User: A glutamate sits on a strand amid other acidic residues, touched by several side chains of an antibody's heavy CDR3. It belongs to dihydroneopterin aldolase from Halobacteriales.

Target: MEPTTRDAACFEAGIKFGALYHQFAGTPVSPESADSLERAIEESIENQPSCESVEVDILTDKLEDEIEHGYTELTGRYMEVEIVIDHEGTEVVTKMEMEDGYPLMKIESVRKE

Starting antibody Fv: VH: QVQLQESGPGLVKPSETLSLTCTVSGFSVWAYIYHWVRQAPGKGLEWLGVIDRDEDTLYNTPFTSRLTISVDTSKNQFSLKLSSVTAADTAVYYCARQVLRRGFHWGQGTLVTVSS VL: EIVLTQSPDFQSVTPKEKVTITCRASQSVGYLLHWYQQKPDQSPKLLIKHARQLLSGIPSRFSGSGSGTDFTLTINSLEAEDAATYYCQQVYTSAHTFGQGTKLEIK

Folding the sequences together gives this model.
């Protein structure tokens, strides 16, 4: 059975989340640097094929519980992410946010244009 | 980034329908969540309503009988219709895109005057 | 529906004074409250997200505090450029509603 365009679009969304997480998890972050780090993540991942947009919200209140010496390391527990993929006319909206103590990545919607 | 531009007639007669569009540049209109906000001259910001990706709407309670928010994917626009307007509906109208829970990306706003 | 009530509605302030503006929500919104500044003929500008998180580029004299139903915006040493109207906004529900606003003027 050949994969559908929908299968491929959803797979692309997963690749973008994997890339985001592997590239930026462990990055030093502080409340003062969070806003510019959000922008850096967004622009880095948005440059990739099929990626329409990336929105990142680093939750600095959650960082403060872990801060030593003015910073901590970024993990999925401290951010919310939304990624929109357009793959061959199929658009996928995905989101990452904390659910039951885990930063869960989910598909929000899939639509054919 | 996504850019938003409001458009529509600047003058509307009482009892008629105020109709505005917001043109979305850069991305598909249906991929996001959009709001309308207005501000009467010298007054505060008033949230009017929201339309989500599934085209489900939620309106501020005073407006539920008069307000319609809709999307037109073929023109990459979303719109506001407010029926039975009075002078109290004179305001600057803003369209806005919701970014997670970080706040709005705002349009420039357009003044609509309700007058005979 | 969540109603946000700001206090005061208006305040005439002297430069260098500490200014405190409050926002009370009719039910808990956790930390999901923002503060905006709006100057005449401009779109609102986000100052503080999630009750306490100051955006980059915003002067450190601004701070936010609170959670649940009671929130405070503080300007520690007012500058003349801070004369503006300030709004709280809740983003807990899909209805991202605003407080009625607090206007600050320099006297």
């Amino acid at each position: 059975m050949e994969p559908t365009t929908r299968d491929a679009a959803c797979f692309e969304a997963g690749i973008k989340f994997g890339a985001l997480y592997h590239q930026f998890a462990g990055t030093p972050v502080s409340p003062e640097s969070a806003d510019s780090l959000e922008r850096a993540i967004e622009e880095s991942i948005e440059n990739q094929p099929s990626c329409e947009s990336v929105e990142v919200d680093i939750l600095t209140d959650k960082l403060e519980d872990e801060i030593e010496h003015g910073y901590t390391e970024l993990t999925g527990r401290y951010m919310e992410v939304e990624i929109v993929i357009d793959h061959e006319g199929t658009e996928v909206v995905t989101k990452m946010e904390m659910e039951d103590g885990y930063p869960l990545m989910k598909i929000e919607s899939v639509r054919k244009e | 980034q996504v850019q938003l531009q409001e458009s529509g007639p600047g003058l509307v007669k009482p009892s008629e329908t105020l109709s505005l569009t917001c043109t979305v540049s850069g991305f598909s209109v249906w991929a996001y969540i959009y709001h309308w906000v207005r501000q009467a001259p010298g007054k505060g910001l008033e949230w009017l309503g929201v339309i989500d990706r599934d085209e489900d709407t939620l309106y501020n309670t005073p407006f539920t009988s008069r307000l319609t928010i809709s999307v037109d994917t073929s023109k990459n626009q979303f719109s506001l219709k407010l029926s039975s307007v009075t002078a109290a509906d004179t305001a600057v109208y803003y369209c806005a895109r919701q970014v997670l829970r970080r706040g709005f990306h705002w349009g420039q706003g357009t003044l609509v005057t309700v007058s005979s | 529906e969540i109603v946000l009530t700001q206090s005061p509605d208006f305040q005439s302030v002297t430069p260098k004074e500490k200014v405190t503006i409050t926002c009370r929500a009719s039910q808990s919104v956790g930390y999901l409250l923002h503060w905006y500044q709006q100057k005449p003929d401009q779109s609102p500008k986000l100052l503080i997200k999630h009750a306490r998180q100051l955006l980059s580029g915003i002067p450190s004299r601004f701070s936010g505090s609170g959670s649940g139903t009671d929130f405070t915006l503080t300007i520690n040493s007012l500058e003349a450029e801070d004369a503006a109207t300030y709004y709280c906004q809740q983003v807990y529900t899909s209805a991202h509603t605003f407080g009625q606003g607090t206007k600050l003027e320099i006297k």

How should I read the mutants of this Fv?

Model: Every structure here is predicted, and every binding outcome is inferred from those structures, with nothing measured. Numbering is sequential along each chain, making that glutamate target Glu55. Antibody residues are labelled heavy or light. Each mutant is built on and compared with the working design, the best so far.

User: Heavy Trp30 rests against target Glu91 and Arg111. What does Trp30 to Asp do?

Model: The modelled interaction gets much weaker, and no reliable pose emerges. Aspartate probably sacrifices the ring's broad surface while bringing negative charge near target Glu91.

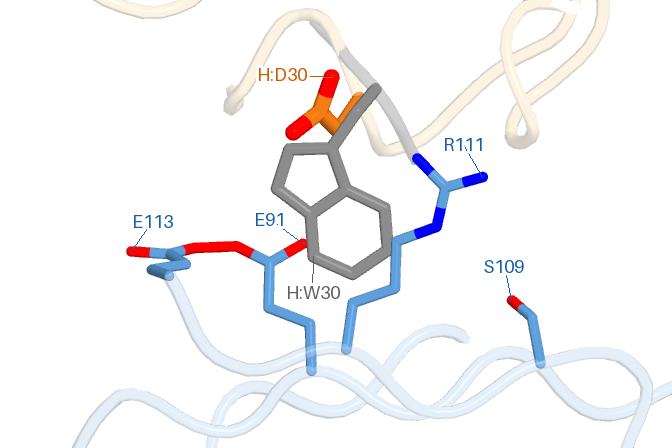
Heavy Trp30 to Asp overlaid on the earlier pose, with the old side chain gray, the new orange, and target residues including Glu91 and Arg111 blue. In every panel, a dashed line is a polar contact in that particular model; the description keeps to bonds found in a majority of the models.

User: Heavy Arg97 forms a salt bridge with target Glu55, and heavy Leu100 lies across target Glu55 through Asp57 and Glu80 through Glu82. What about Arg97 to Tyr with Leu100 to His?

Model: This mutant comes out far behind in the prediction. It has no dependable placement, and either swap could be responsible.

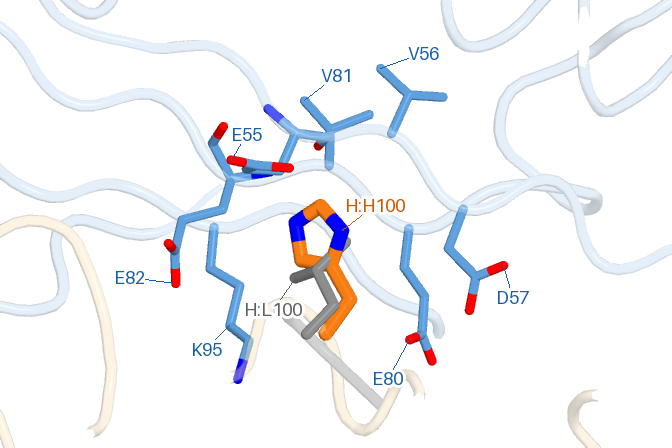
Heavy Leu100 to His overlaid on the earlier pose, near target Val56 and Val81.

User: And heavy Leu100 to Ile alone, over those same strands?

Model: It is expected to be a weaker binder, with an uncertain pose. Isoleucine is similarly hydrophobic but branches nearer the backbone, so shape seems to matter.

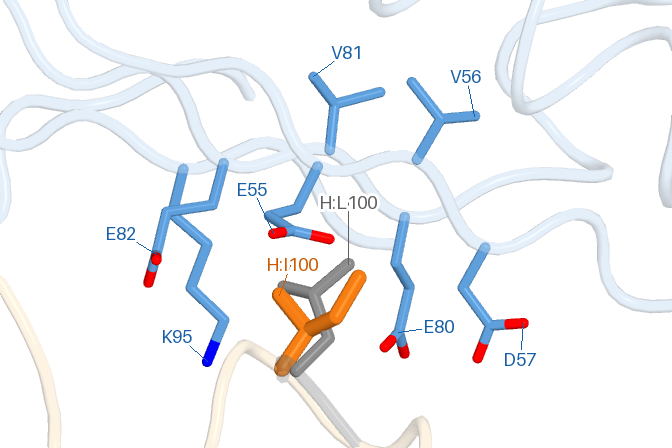
Heavy Leu100 to Ile beside target Val56, Val81 and Glu82.

User: Heavy Val99 also leans on target Glu55. How does Val99 to Ile fare with heavy Leu100 to Asp?

Model: The pair underperforms badly in silico and cannot be placed reliably. Aspartate among the target's carboxylates is the likelier cause, though neither swap is isolated.

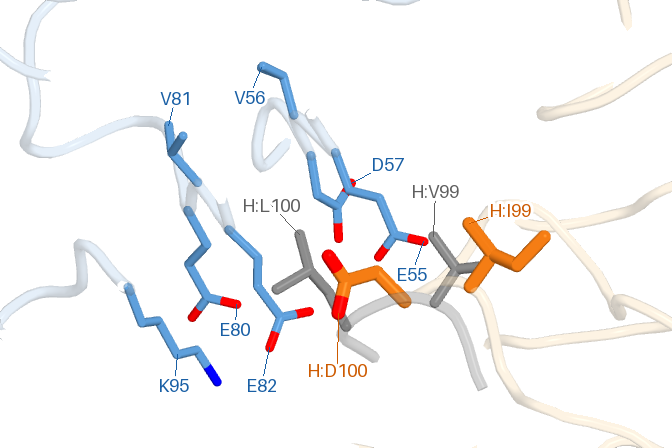
Heavy Val99 to Ile and Leu100 to Asp, with target Glu55, Asp57 and Glu82.

User: Heavy Ala31 grazes target Glu91 and Val93, while heavy Arg101 hardly reaches target Asp57. What follows from Ala31 to Val plus Arg101 to His?

Model: The mutant comes out ahead in the prediction and becomes the working design. Heavy Val31 meets target Val84, and heavy His101 hydrogen-bonds to target Glu80. Heavy Trp30 also gains a hydrogen bond to target Glu91. Fuller packing and the new bonds may both help, but the credit cannot be divided.

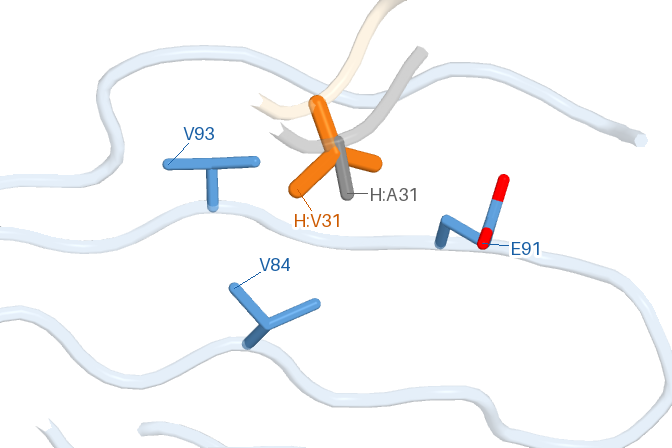
Heavy Ala31 to Val beside target Val84, Glu91 and Val93.

User: Heavy Arg102 pairs with target Glu38, Glu42 and Glu55 and bonds to the target's Val56 backbone. Light Tyr31 touches target Asp61. What about Arg102 to Tyr with Tyr31 to Lys?

Model: By the model, this mutant is far less likely to bind, and its pose is unresolved. Removing a cation from the glutamate cluster is a plausible cause, although the light swap may contribute.

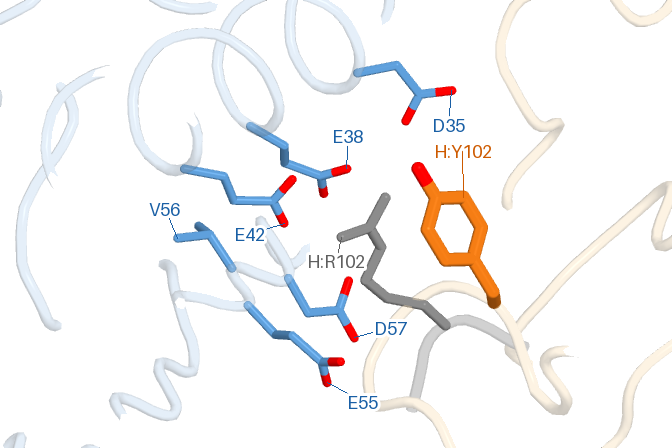
Heavy Arg102 to Tyr among target Glu38, Glu42 and Glu55.

User: What does heavy Val99 to Asn do at its contact with target Glu55?

Model: The modelled interaction gets weaker. Asparagine only brushes that glutamate, which also loses its salt bridge to heavy Arg102. Valine may help seat the loop.

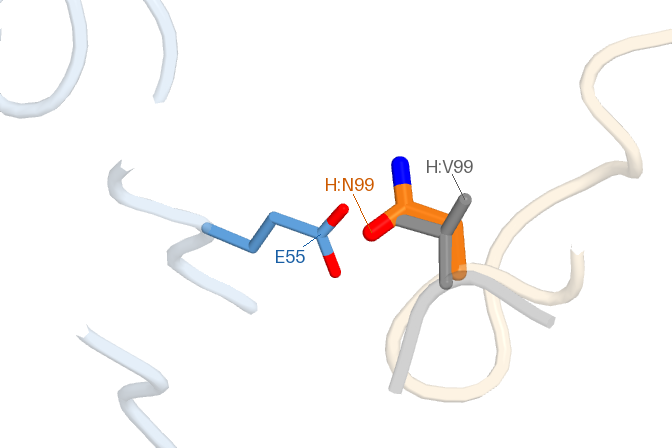
Heavy Val99 to Asn next to target Glu55.

User: Suppose heavy Leu100 to Asp, over the strands, accompanies heavy Arg102 to Asn, at the glutamate cluster?

Model: That is expected to be a much weaker binder. No trustworthy pose results. Together the swaps remove a hydrophobic contact and make the loop more negative, which probably suits this acidic surface poorly.

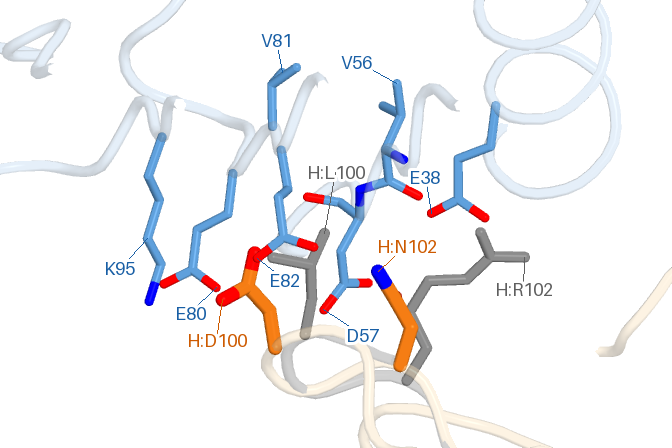
Heavy Leu100 to Asp and Arg102 to Asn overlaid on the earlier pose, near target Glu38, Asp57 and Glu82.

User: What about heavy Arg97 to Phe, at the salt bridge with target Glu55?

Model: It comes out about level in the prediction and is not kept. Phenylalanine finds no lasting target contact, while heavy Val99 gains one with target Glu82 and heavy Leu100 loses some packing. The bridge appears dispensable here.

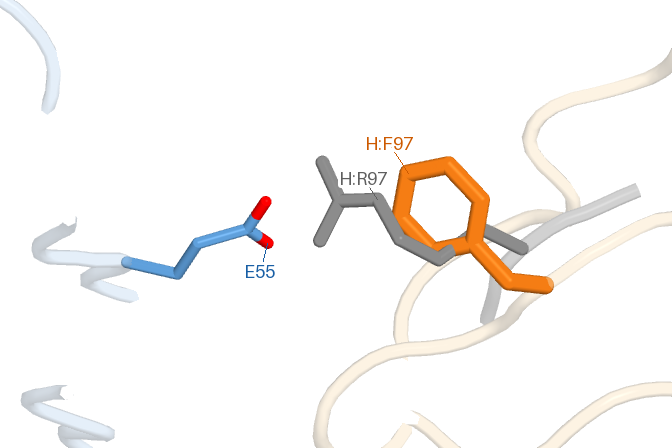
Heavy Arg97 to Phe near target Glu55.

User: And heavy Arg97 to Lys, at that same bridge?

Model: The modelled interaction is essentially unchanged, so arginine stays. Lysine scarcely reaches target Glu55, again suggesting that this design can spare the bridge.

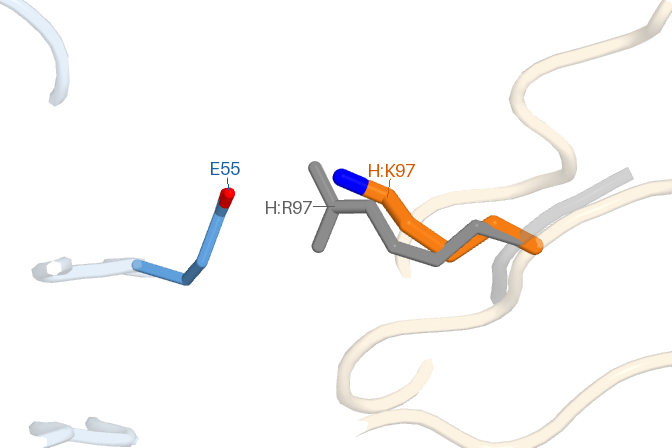
Heavy Arg97 to Lys near target Glu55.

User: Heavy Val31 sits against target Val84. How does Val31 to Ser do?

Model: It falls far behind in the prediction, with no convincing pose. A small polar side chain likely cannot replace valine's hydrophobic contact.

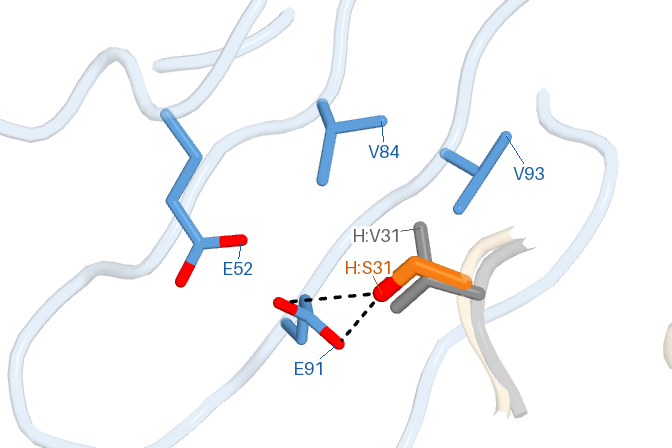
Heavy Val31 to Ser with target Val84, Glu91 and Val93.

User: Heavy Tyr32 hydrogen-bonds to target Ser53. What comes of Tyr32 to Trp?

Model: It performs about equally in silico and is not carried forward. Tryptophan lies against target Ser53, Glu55 and Val84 without the hydrogen bond, so a larger ring seems tolerated.

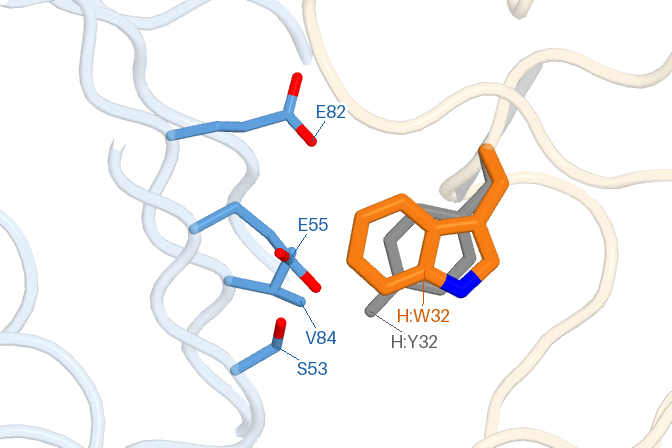
Heavy Tyr32 to Trp beside target Ser53, Glu55 and Val84.

User: What about heavy Arg102 to Lys, where arginine reaches target Glu38, Glu42 and Glu55?

Model: This mutant is expected to be a stronger binder and takes over as the working design. Lysine gives up target Glu55, keeps the other salt bridges and the backbone bond, and adds packing against target Val56. Its slimmer tip may fit better while preserving the charge.

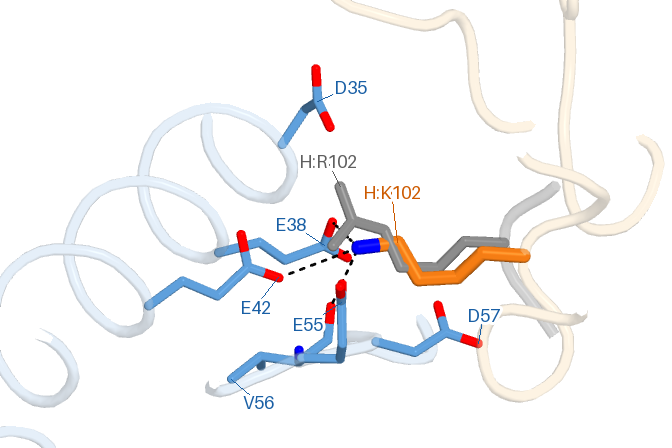
Heavy Arg102 to Lys among target Glu38, Glu42 and Val56.

User: Heavy His101 bonds to target Glu80, and heavy Lys102 pairs with target Glu38 and Glu42. What happens with His101 to Arg and Lys102 to His?

Model: The modelled interaction gets far weaker. Heavy Arg101 merely skims target Asp57, and heavy His102 keeps the backbone bond but neither salt bridge. Light Lys49 loses target Asp57 and sits near the like-charged target Arg39. Mostly neutral histidine probably replaces lysine poorly, though the lost bond to target Glu80 may also count.

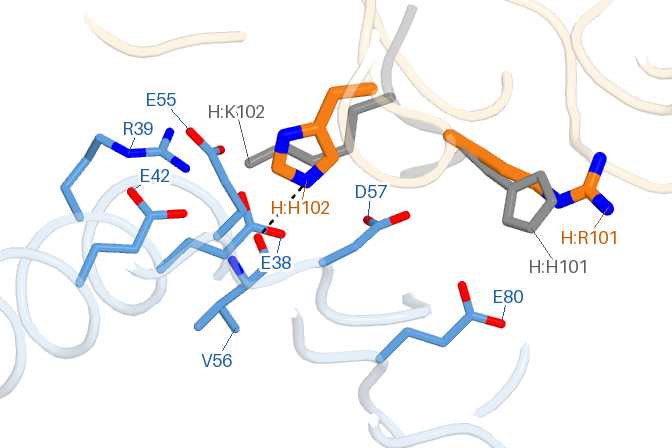
Heavy His101 to Arg and Lys102 to His, with target Glu38, Glu42 and Glu80.

User: Light Gln53 hydrogen-bonds to target Thr60. And Gln53 to Leu?

Model: By the model, it is about as likely to bind, so glutamine remains. Leucine contacts target Pro31 and Thr60, perhaps offsetting the lost bond and reduced packing at heavy Leu100.

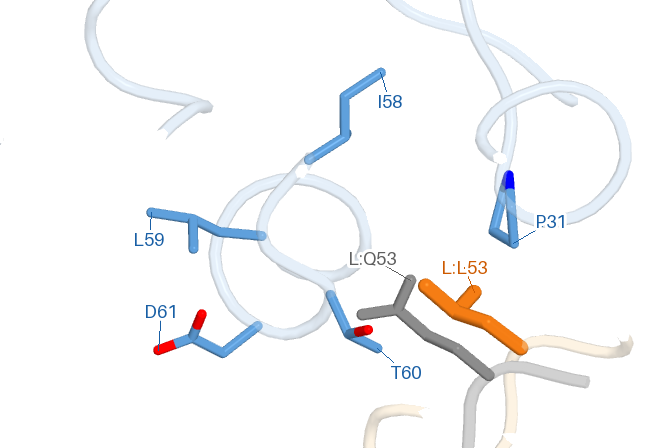
Light Gln53 to Leu near target Pro31 and Thr60.

User: What does heavy Tyr32 to Phe do, given tyrosine's bond to target Ser53?

Model: It outperforms the working design in silico and replaces it. Phenylalanine only lightly touches target Ser53, Glu82 and Val84, so its contacts do not explain the gain.

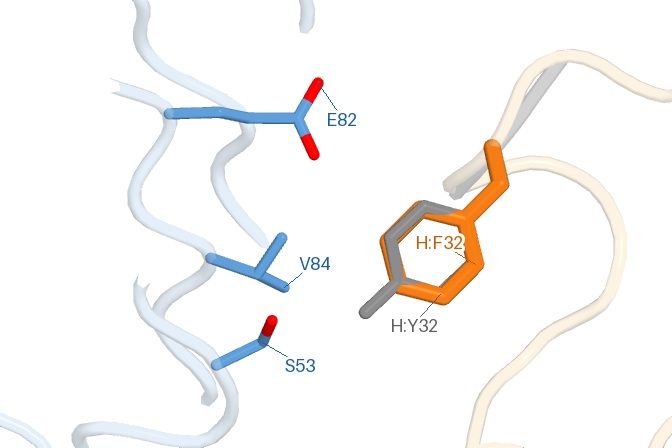
Heavy Tyr32 to Phe beside target Ser53, Glu82 and Val84.

User: Heavy Arg53 pairs with target Glu82 and contacts target Val93 and Arg111, close to the target's positive Lys95. Heavy Leu100 still spans the strands. What about Arg53 to Tyr with Leu100 to Arg?

Model: The mutant underperforms by a wide margin in silico, leaving no reliable pose. Losing either the salt bridge or leucine's fit could explain it.

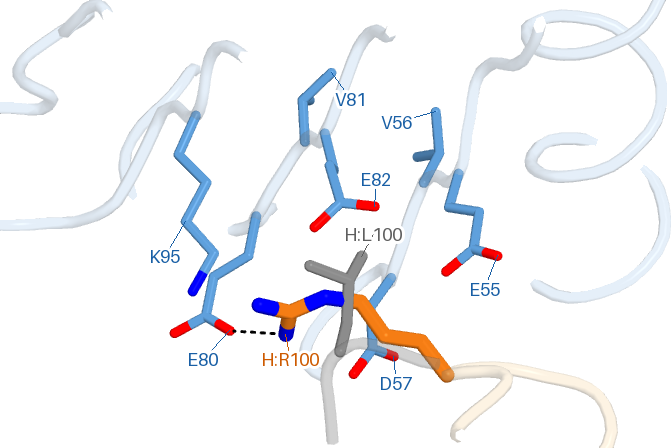
Heavy Leu100 to Arg near target Glu55, Glu82 and Lys95.

User: Heavy Arg97 now bridges to both target Glu55 and Glu82. How does Arg97 to Met fare?

Model: It is less likely to bind, by the model. Methionine holds no steady contact, and heavy Lys102 trades target Glu38 for Glu55. Since phenylalanine is tolerated earlier, arginine may matter more in this design, where it engages both glutamates.

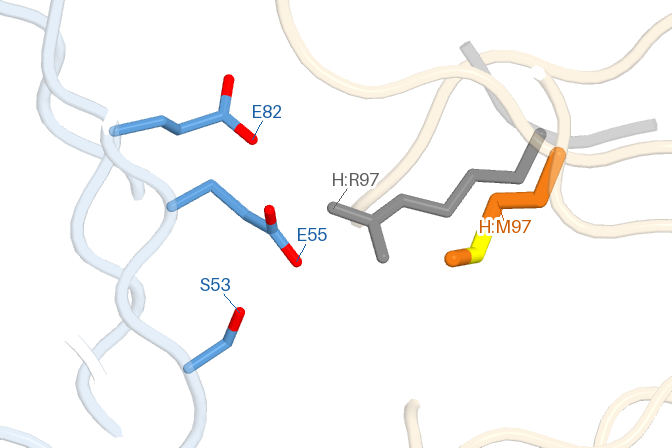
Heavy Arg97 to Met with target Ser53, Glu55 and Glu82.

User: Which design is best overall?

Model: The one carrying heavy Ala31 to Val, Tyr32 to Phe, Arg101 to His and Arg102 to Lys. It comes out far ahead of the start in the prediction, with moderate confidence in its interface.

Final Fv: VH: QVQLQESGPGLVKPSETLSLTCTVSGFSVWVFIYHWVRQAPGKGLEWLGVIDRDEDTLYNTPFTSRLTISVDTSKNQFSLKLSSVTAADTAVYYCARQVLHKGFHWGQGTLVTVSS VL: EIVLTQSPDFQSVTPKEKVTITCRASQSVGYLLHWYQQKPDQSPKLLIKHARQLLSGIPSRFSGSGSGTDFTLTINSLEAEDAATYYCQQVYTSAHTFGQGTKLEIK

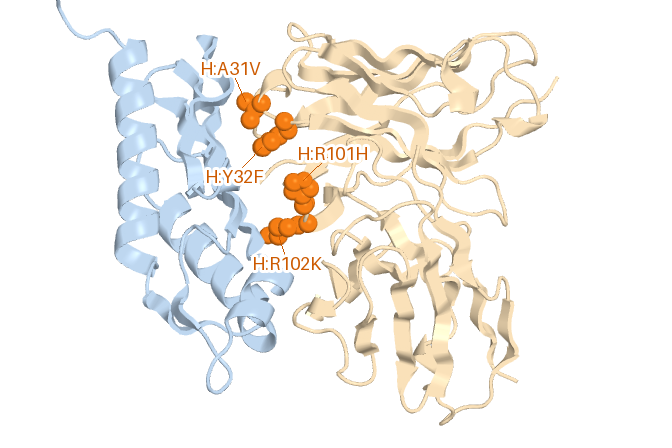
The final complex, with the target pale blue, the antibody pale orange and side chains differing from the start as orange spheres.

User: What does this target want from a binder?

Model: The predictions favor well-placed positive charge around close-fitting hydrophobic contacts. In heavy CDR3, that means Lys102 facing target Glu38 and Glu42, Leu100 across the strands, and Val99 against target Glu55, joined in the final design by heavy Arg97. In heavy CDR1, they favor Trp30's broad ring, Val31 against target Val84 and Val93, and phenylalanine at position 32. Heavy His101, heavy Arg53 and light CDR2 add polar contacts whose separate value is less clear.

They disfavor aspartate facing this acidic surface, small polar residues at heavy 31 and 99, and even isoleucine at heavy 100. Every mutant lacking lysine or arginine at heavy 102 also falls far behind, though always alongside another swap.